# Reshaping a minibinder for a bS18 acetyltransferase

The target is [ribosomal protein bS18]-alanine N-acetyltransferase from Rhodobacterales.

Target sequence: MIPETMAALHRRADAASRHWSAAEYAQLSTAENGLLICGNHGFVLGQLSASEAEIFMIIVDPTHQRRGLGLVYLSRFETKAHSAGATRVFLEVAASNQPAQALYKRAGYQRVGTRKNYYKAPEAQPEDALVLQKVIA

Starting minibinder sequence: MIRVYIRRIVLDDGTEAFAFINPNGEEDYIEIPENATPEEYRMAYNLLRRMVLDAYAGYDIEIILE

Computed backbone of the complex, before any changes:
Amino acid sequence: MIPETMAALHRRADAASRHWSAAEYAQLSTAENGLLICGNHGFVLGQLSASEAEIFMIIVDPTHQRRGLGLVYLSRFETKAHSAGATRVFLEVAASNQPAQALYKRAGYQRVGTRKNYYKAPEAQPEDALVLQKVIA
Amino acid sequence: MIRVYIRRIVLDDGTEAFAFINPNGEEDYIEIPENATPEEYRMAYNLLRRMVLDAYAGYDIEIILE
């Protein structure tokens, strides 16, 4: 999946958040420690650092949501991260993003912390990021 | 140079946590598991420390464990 396609899919899948540009996706997906899992209808983008993996973005095409694809792509990311030496995966998710929180909870992630007022959107009140983590080894 | 203090705090529900004050003046934290093993304790500290470095990216800082 090329960066332009990732950016377009992000805009279709999540109208409310800050949309990443094709250039941002290109920079992160081509980074030496970058980790990208692509499916036919979505992707998971993150990075590896020593024994830890971070998820930056998970996107599923809205016309294919609620079919378990988020869990499938997330499981593939975790498998690839573990094969590369990661023993845990962590991420930040907006406190208001209930669909993503539900996905991660089903995948066995647990809340381990908070970043106060981490997300600042135009014309919206700041909101906390929940820090979620899963041990994968 | 900015000194960033990592503190042990107790959350409202009695859970212990590592915490620091971010550049916006807010307190960020990572929970310490109940009856944490030494490894779990270290992992919680290390994750909090990464959060400090990320929050203060571009600053010249010294991290101090209180």

All structures and binding effects described here were predicted by computer, not measured in a lab.

## The third strand and the helix

The binder mutant Glu27→Asp/Ile30→Trp was predicted to be less able to bind the target than the starting design. Both positions lie on the binder's third strand, where Glu27 only grazed the target's Lys116 and Ile30 nestled against the target's Val112 and Val131. The mutant could not be placed reliably on the target. Tryptophan may be too bulky for the space beside those valines, but neither swap was tested alone, and both were dropped.

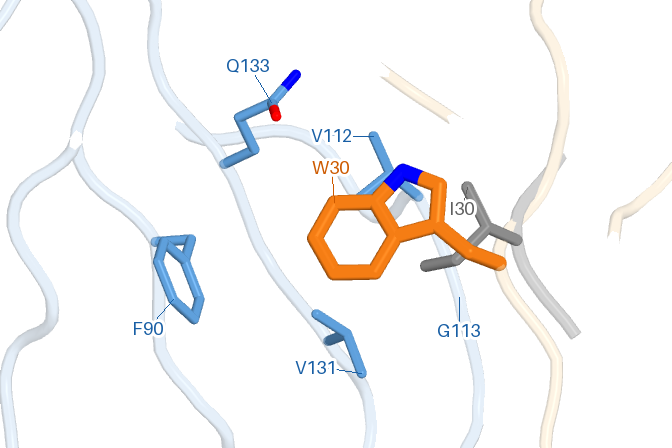
Ile30→Trp, with the old side chain in gray, the new one in orange and target residues, including Val112 and Val131, in blue. Dashes in these pictures mark polar contacts in a single prediction; only those that persist from model to model count as bonds in the text.

Met43→Tyr, on the binder's helix, was evaluated next, and the predicted effect on binding was neutral. Methionine had rested against the target's Arg88. Tyrosine kept that contact, reached the target's Glu52 and Gln133, and hydrogen-bonded to the latter. Polar groups give up bonds to water when they pair, which may explain why the extra contact brought no clear gain. Methionine stayed.

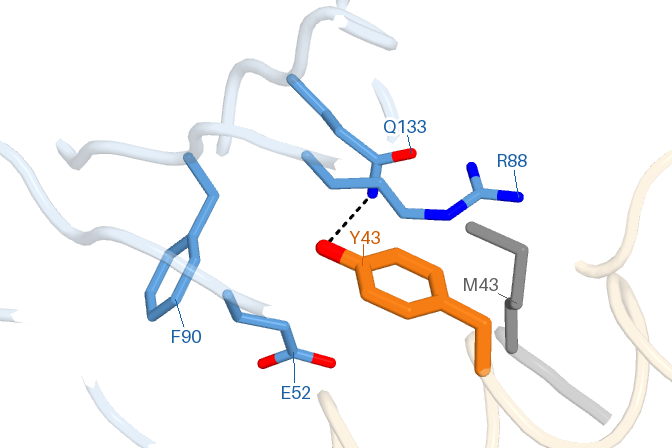
Met43→Tyr beside the target's Glu52, Arg88, Phe90 and Gln133.

For the helix mutant Arg50→Phe/Met51→Tyr, the computed binding outlook was likely neutral. Phe50 still leaned on the target's Phe90 but gave up arginine's salt bridge to the target's Glu52. Tyr51 kept methionine's contact with the target's Arg115, spread onto its Phe90, Glu92 and Val131, and hydrogen-bonded to Glu92. Meanwhile, the binder's Ile30 lost touch with the target's Val112. Gains and losses may have cancelled, and the pair was not kept.

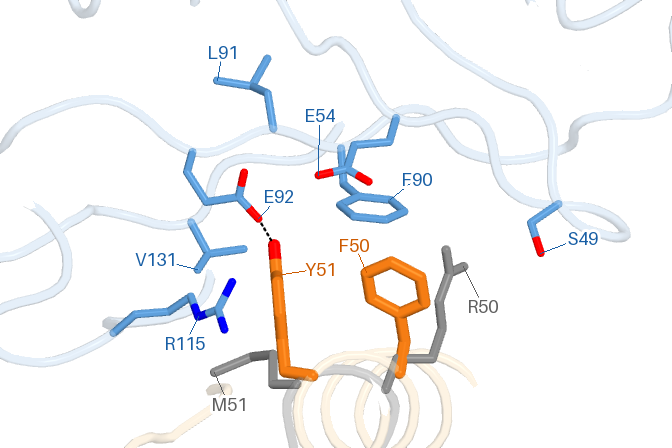
Arg50→Phe/Met51→Tyr among target residues including Phe90, Glu92, Arg115 and Val131.

## Beside the target's Lys116 and Arg88

Judged against the best design so far, still the starting sequence, the Glu26→Gln mutant's modelled hold was neither firmer nor looser. On the third strand, Glu26 had lain against Lys116 and Asn117 in a target loop, hydrogen-bonding to Asn117. Glutamine, similar in shape but uncharged, kept the bond and the Lys116 contact while losing the packing against Asn117. Removing the charge seemed to matter little, and the swap was set aside.

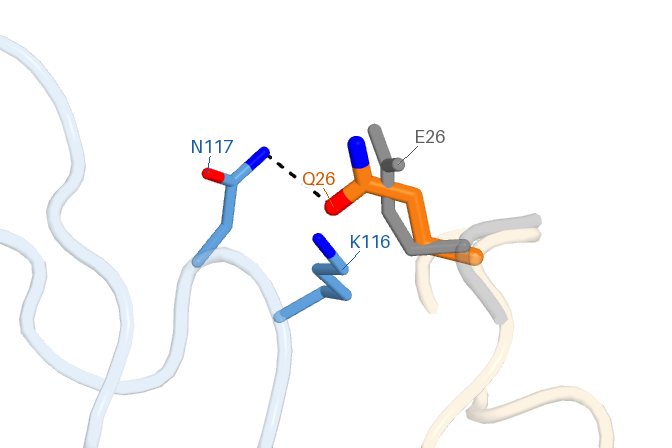
Glu26→Gln next to the target's Lys116 and Asn117.

Met43→Ile gave a binder predicted to be on par with the best design so far. The branched isoleucine sat against the target's Arg88, as the flexible methionine had. Trading one sizeable hydrophobic side chain for another brought no new partner, and the design stayed unchanged.

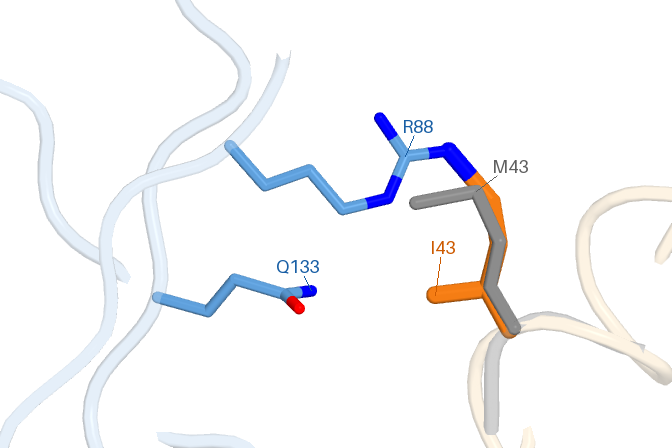
Met43→Ile near the target's Arg88 and Gln133.

Predicted binding by the Glu26→Gly mutant surpassed that of the best design so far. With no side chain, position 26 lost its hydrogen bond to the target's Asn117 and only brushed the target's Lys116. However, Asn22 on the binder's second strand gained a hydrogen bond to the backbone of that lysine. Since glutamine had removed the charge without benefit, the extra room or backbone freedom of glycine may have let the target loop settle better. Gly26 was carried forward.

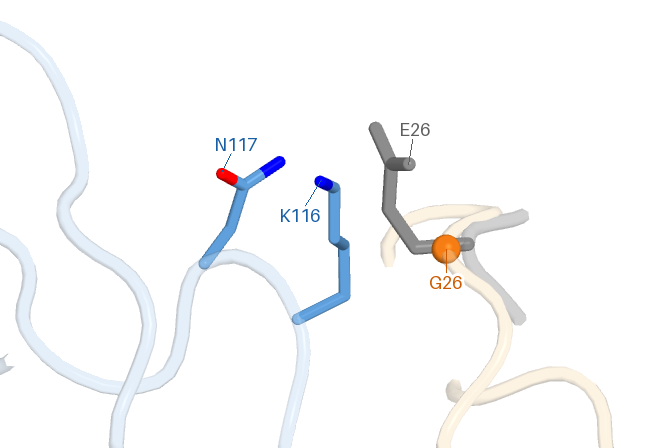
Glu26→Gly next to the target's Lys116 and Asn117.

## Along the target's Gly113 to Lys116, and across to Arg88

Asp28→Ser was expected to leave the Gly26 design less able to bind. Asp28, on the third strand, had pressed against the target's Arg115 and hydrogen-bonded to the backbone of the target's Lys116. Serine preserved that bond but lost the arginine contact, and the backbone of the binder's Met51 also lost its hydrogen bond to Arg115. A negative carboxylate probably holds this positive side chain in place better than a short hydroxyl can. Aspartate stayed.

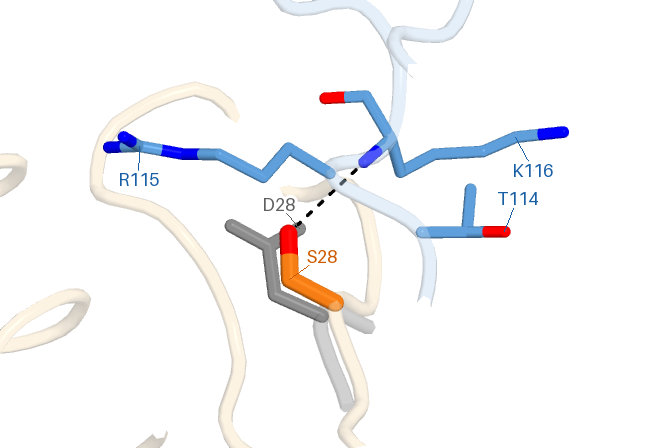
Asp28→Ser beside the target's Thr114, Arg115 and Lys116.

When Tyr29→Phe was evaluated for binding, the computed call was neutral. Either ring lay over the target's Gly113 and Thr114, and the binder's strand kept its backbone-to-backbone hydrogen bond with Thr114. Removing the hydroxyl cost a side-chain bond to that threonine, while the binder's Met51 picked up contact with the target's Val131. The ring and backbone appeared to matter more than the hydroxyl. Tyrosine was retained.

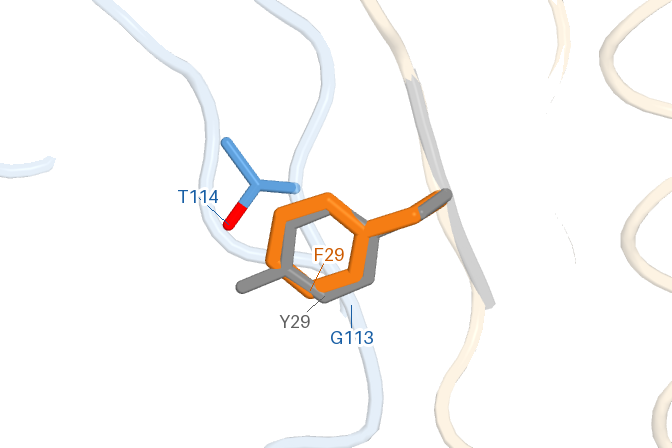
Tyr29→Phe with the target's Gly113 and Thr114.

The predicted binding outlook for Met43→Phe was likely neutral. In the Gly26 design, this helix methionine touched the target's Glu52 and Arg88, and phenylalanine did the same. As with tyrosine, an aromatic ring offered no evident advantage on this charged patch, and it was not adopted.

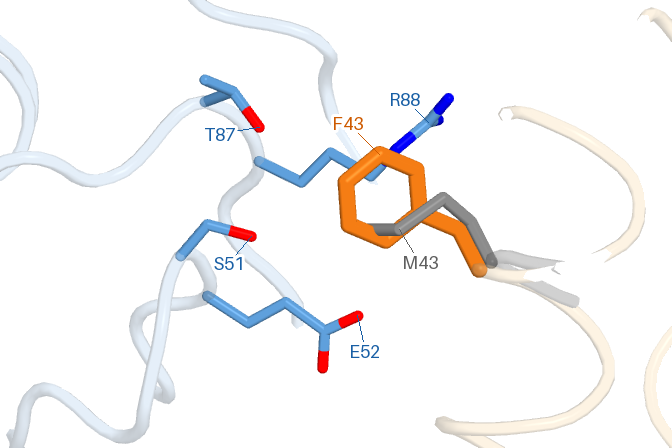
Met43→Phe near the target's Ser51, Glu52, Thr87 and Arg88.

Compared with the best design so far, Asp28→Gly/Ala55→Pro had a far looser predicted hold. No dependable bound structure emerged, so any explanation rests on the old contacts. Glycine removed the aspartate side chain that met the target's Arg115 and the backbone of its Lys116, and it tends to destabilize strands. Ala55 had only skimmed that arginine, but it sits in the binder's helix, where proline cannot donate the usual backbone hydrogen bond. Either swap could have done the damage, and both were discarded.

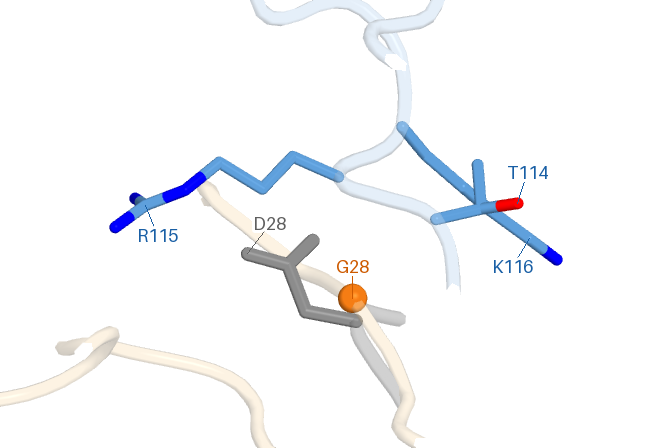
Asp28→Gly beside the target's Thr114, Arg115 and Lys116.

With Met43→Ala, the prediction was for a likely better binder than the best design so far. Alanine let go of the target's Glu52 but still touched its Arg88, which now formed a salt bridge with the binder's Glu39, one helical turn from position 43. Trimming the side chain plausibly gave those opposite charges room to meet. Ala43 joined Gly26 in the design.

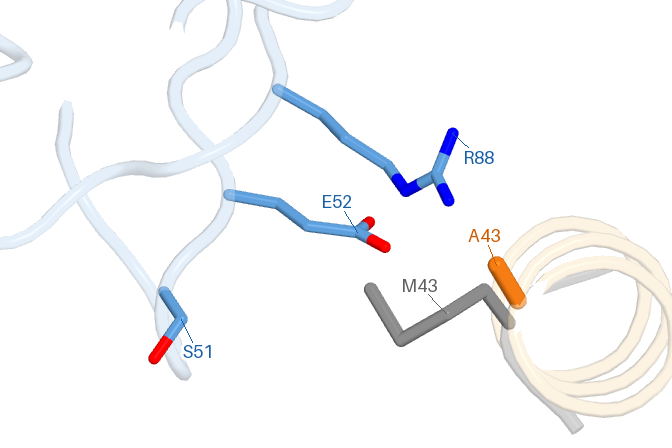
Met43→Ala near the target's Ser51, Glu52 and Arg88.

## The strand pairing at the target's Val112 and the helix face

Computed binding by the Glu31→Leu mutant resembled that of the best design so far. Like glutamate, leucine at this third-strand position rested on the target's Val112 and shared a backbone-to-backbone hydrogen bond with it. Such strand pairing needs no particular side chain, which may explain the tolerance. The swap was not kept.

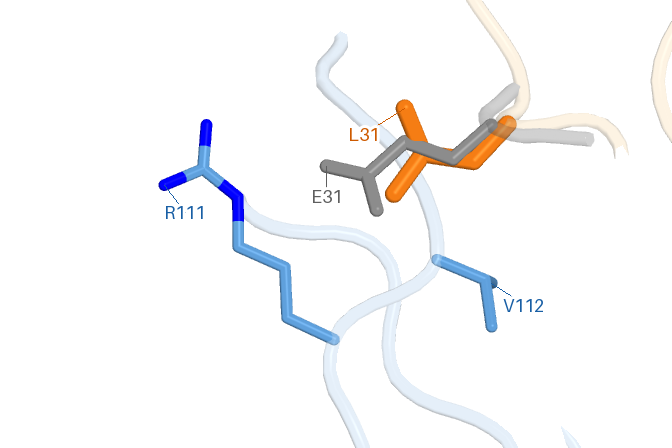
Glu31→Leu alongside the target's Arg111 and Val112.

Glu31→Lys/Met51→Leu was predicted to leave the binder better able to bind the target. Lys31 kept the same backbone bond and packing with the target's Val112. On the helix, Leu51 retained methionine's packing and backbone hydrogen bond with the target's Arg115 but no longer reached the target's Val131. These contacts do not explain the improvement. Leucine favors helices and has less flexibility to lose on binding, but neither swap was isolated, so the credit belongs to the pair. Both were carried forward.

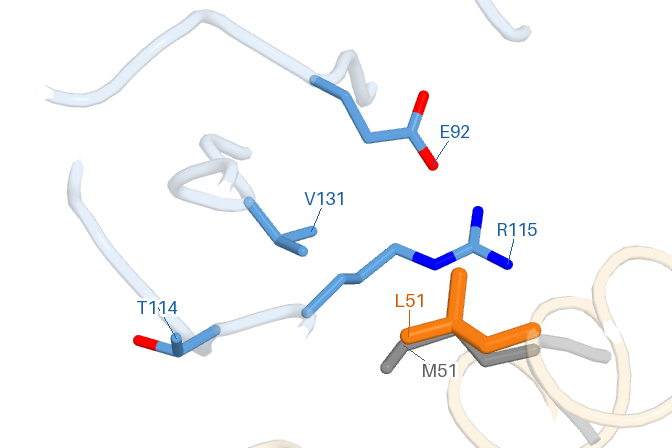
Met51→Leu among the target's Glu92, Thr114, Arg115 and Val131.

Ala43→Ile was assessed in this updated design, and the predicted effect on binding was unfavorable. Both residues touched the target's Arg88, so the contacts alone gave no reason. Still, isoleucine had earlier matched methionine, which alanine then beat, suggesting that a small side chain suits this spot. Alanine stayed.

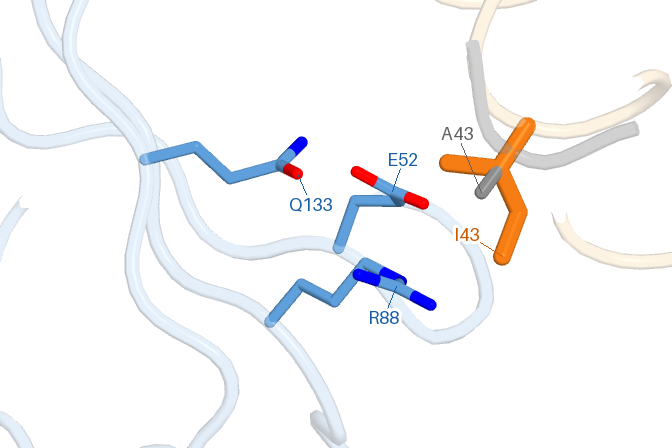
Ala43→Ile near the target's Glu52, Arg88 and Gln133.

## The rim of the interface and beyond

For Tyr41→Lys, the modelled binding outlook was likely neutral. Although position 41 is on the binder's helix, neither residue made lasting contact with the target, so the new positive charge apparently had no partner there. Tyrosine remained.

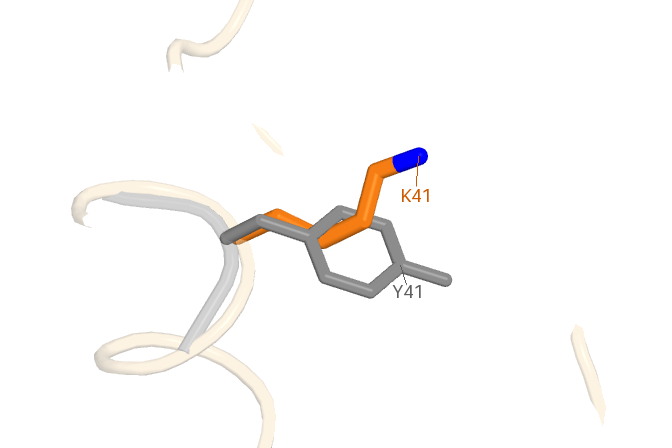
Tyr41→Lys, with no target residue close enough to be drawn.

Set against the best design so far, the Ala55→Ser mutant's predicted grip was neither tighter nor weaker. Where alanine had hardly reached the target's Arg115 from the helix, serine hydrogen-bonded to it. But that arginine lost its salt bridge with the binder's Asp28 and its hydrogen bond to the backbone of the binder's Leu51. It seemed merely to have traded partners, and the swap was left out.

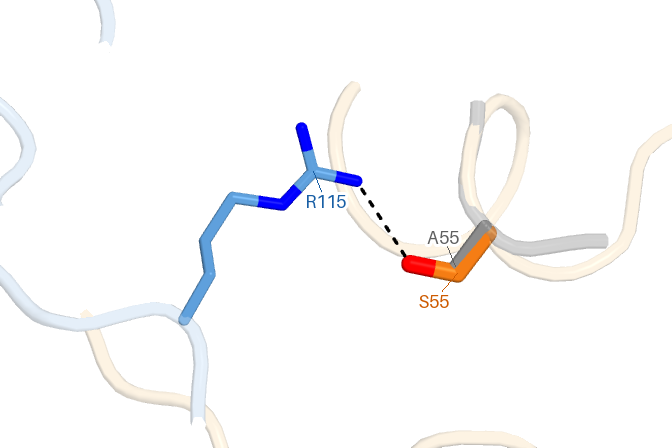
Ala55→Ser beside the target's Arg115.

Arg3→Lys/Glu66→Gln was expected to bind about as well as the best design so far. Position 3 lies on the binder's first strand and position 66 at its tail, and neither engaged the target consistently before or after. Keeping one charge and removing another away from the interface seemed to matter little, and neither swap was adopted.

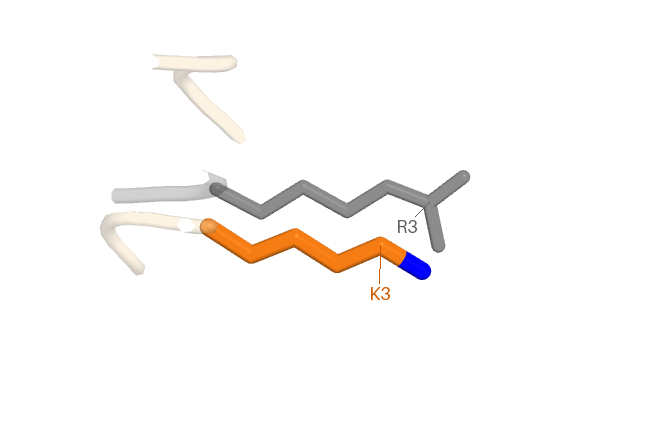
Arg3→Lys, with no target residue near enough to be shown.

## What this target wants from a binder

The best design overall carried Glu26→Gly/Glu31→Lys/Met43→Ala/Met51→Leu. It was predicted to bind far better than the starting design, and its interface was modelled with confidence.

Final sequence: MIRVYIRRIVLDDGTEAFAFINPNGGEDYIKIPENATPEEYRAAYNLLRRLVLDAYAGYDIEIILE

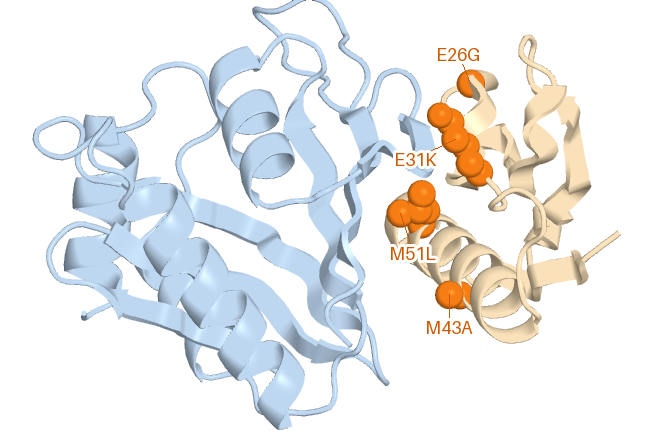
The whole final complex, with the target in pale blue, the binder in pale orange and side chains that differ from the start as orange spheres.

The predictions favored a binder strand that pairs through its backbone at positions 29 and 31 with the target's Thr114 and Val112. Either tyrosine or phenylalanine served at 29, position 31 accepted varied side chains, and the hydrophobic Ile30 fitted against the target's Val112 and Val131.

They also favored acidic partners for the target's arginines. The binder's Asp28 and Asp54 formed salt bridges with Arg115, with its Leu51 packed alongside, while its Glu39 paired with Arg88. The binder's Leu47 and Arg50 covered the target's Phe90, and Arg50 ended up bridging to the target's Glu54. At the target's loop, the binder's Asn22 and Asn24 supplied hydrogen bonds to the Lys116 backbone and to Lys120, respectively.

Small residues did best at binder positions 26 and 43, where glycine and alanine seemed to let neighbors make polar contacts. The predictions argued against restoring bulk at 43 or replacing Asp28 and, less certainly because each came with another swap, against tryptophan at 30 or proline at 55.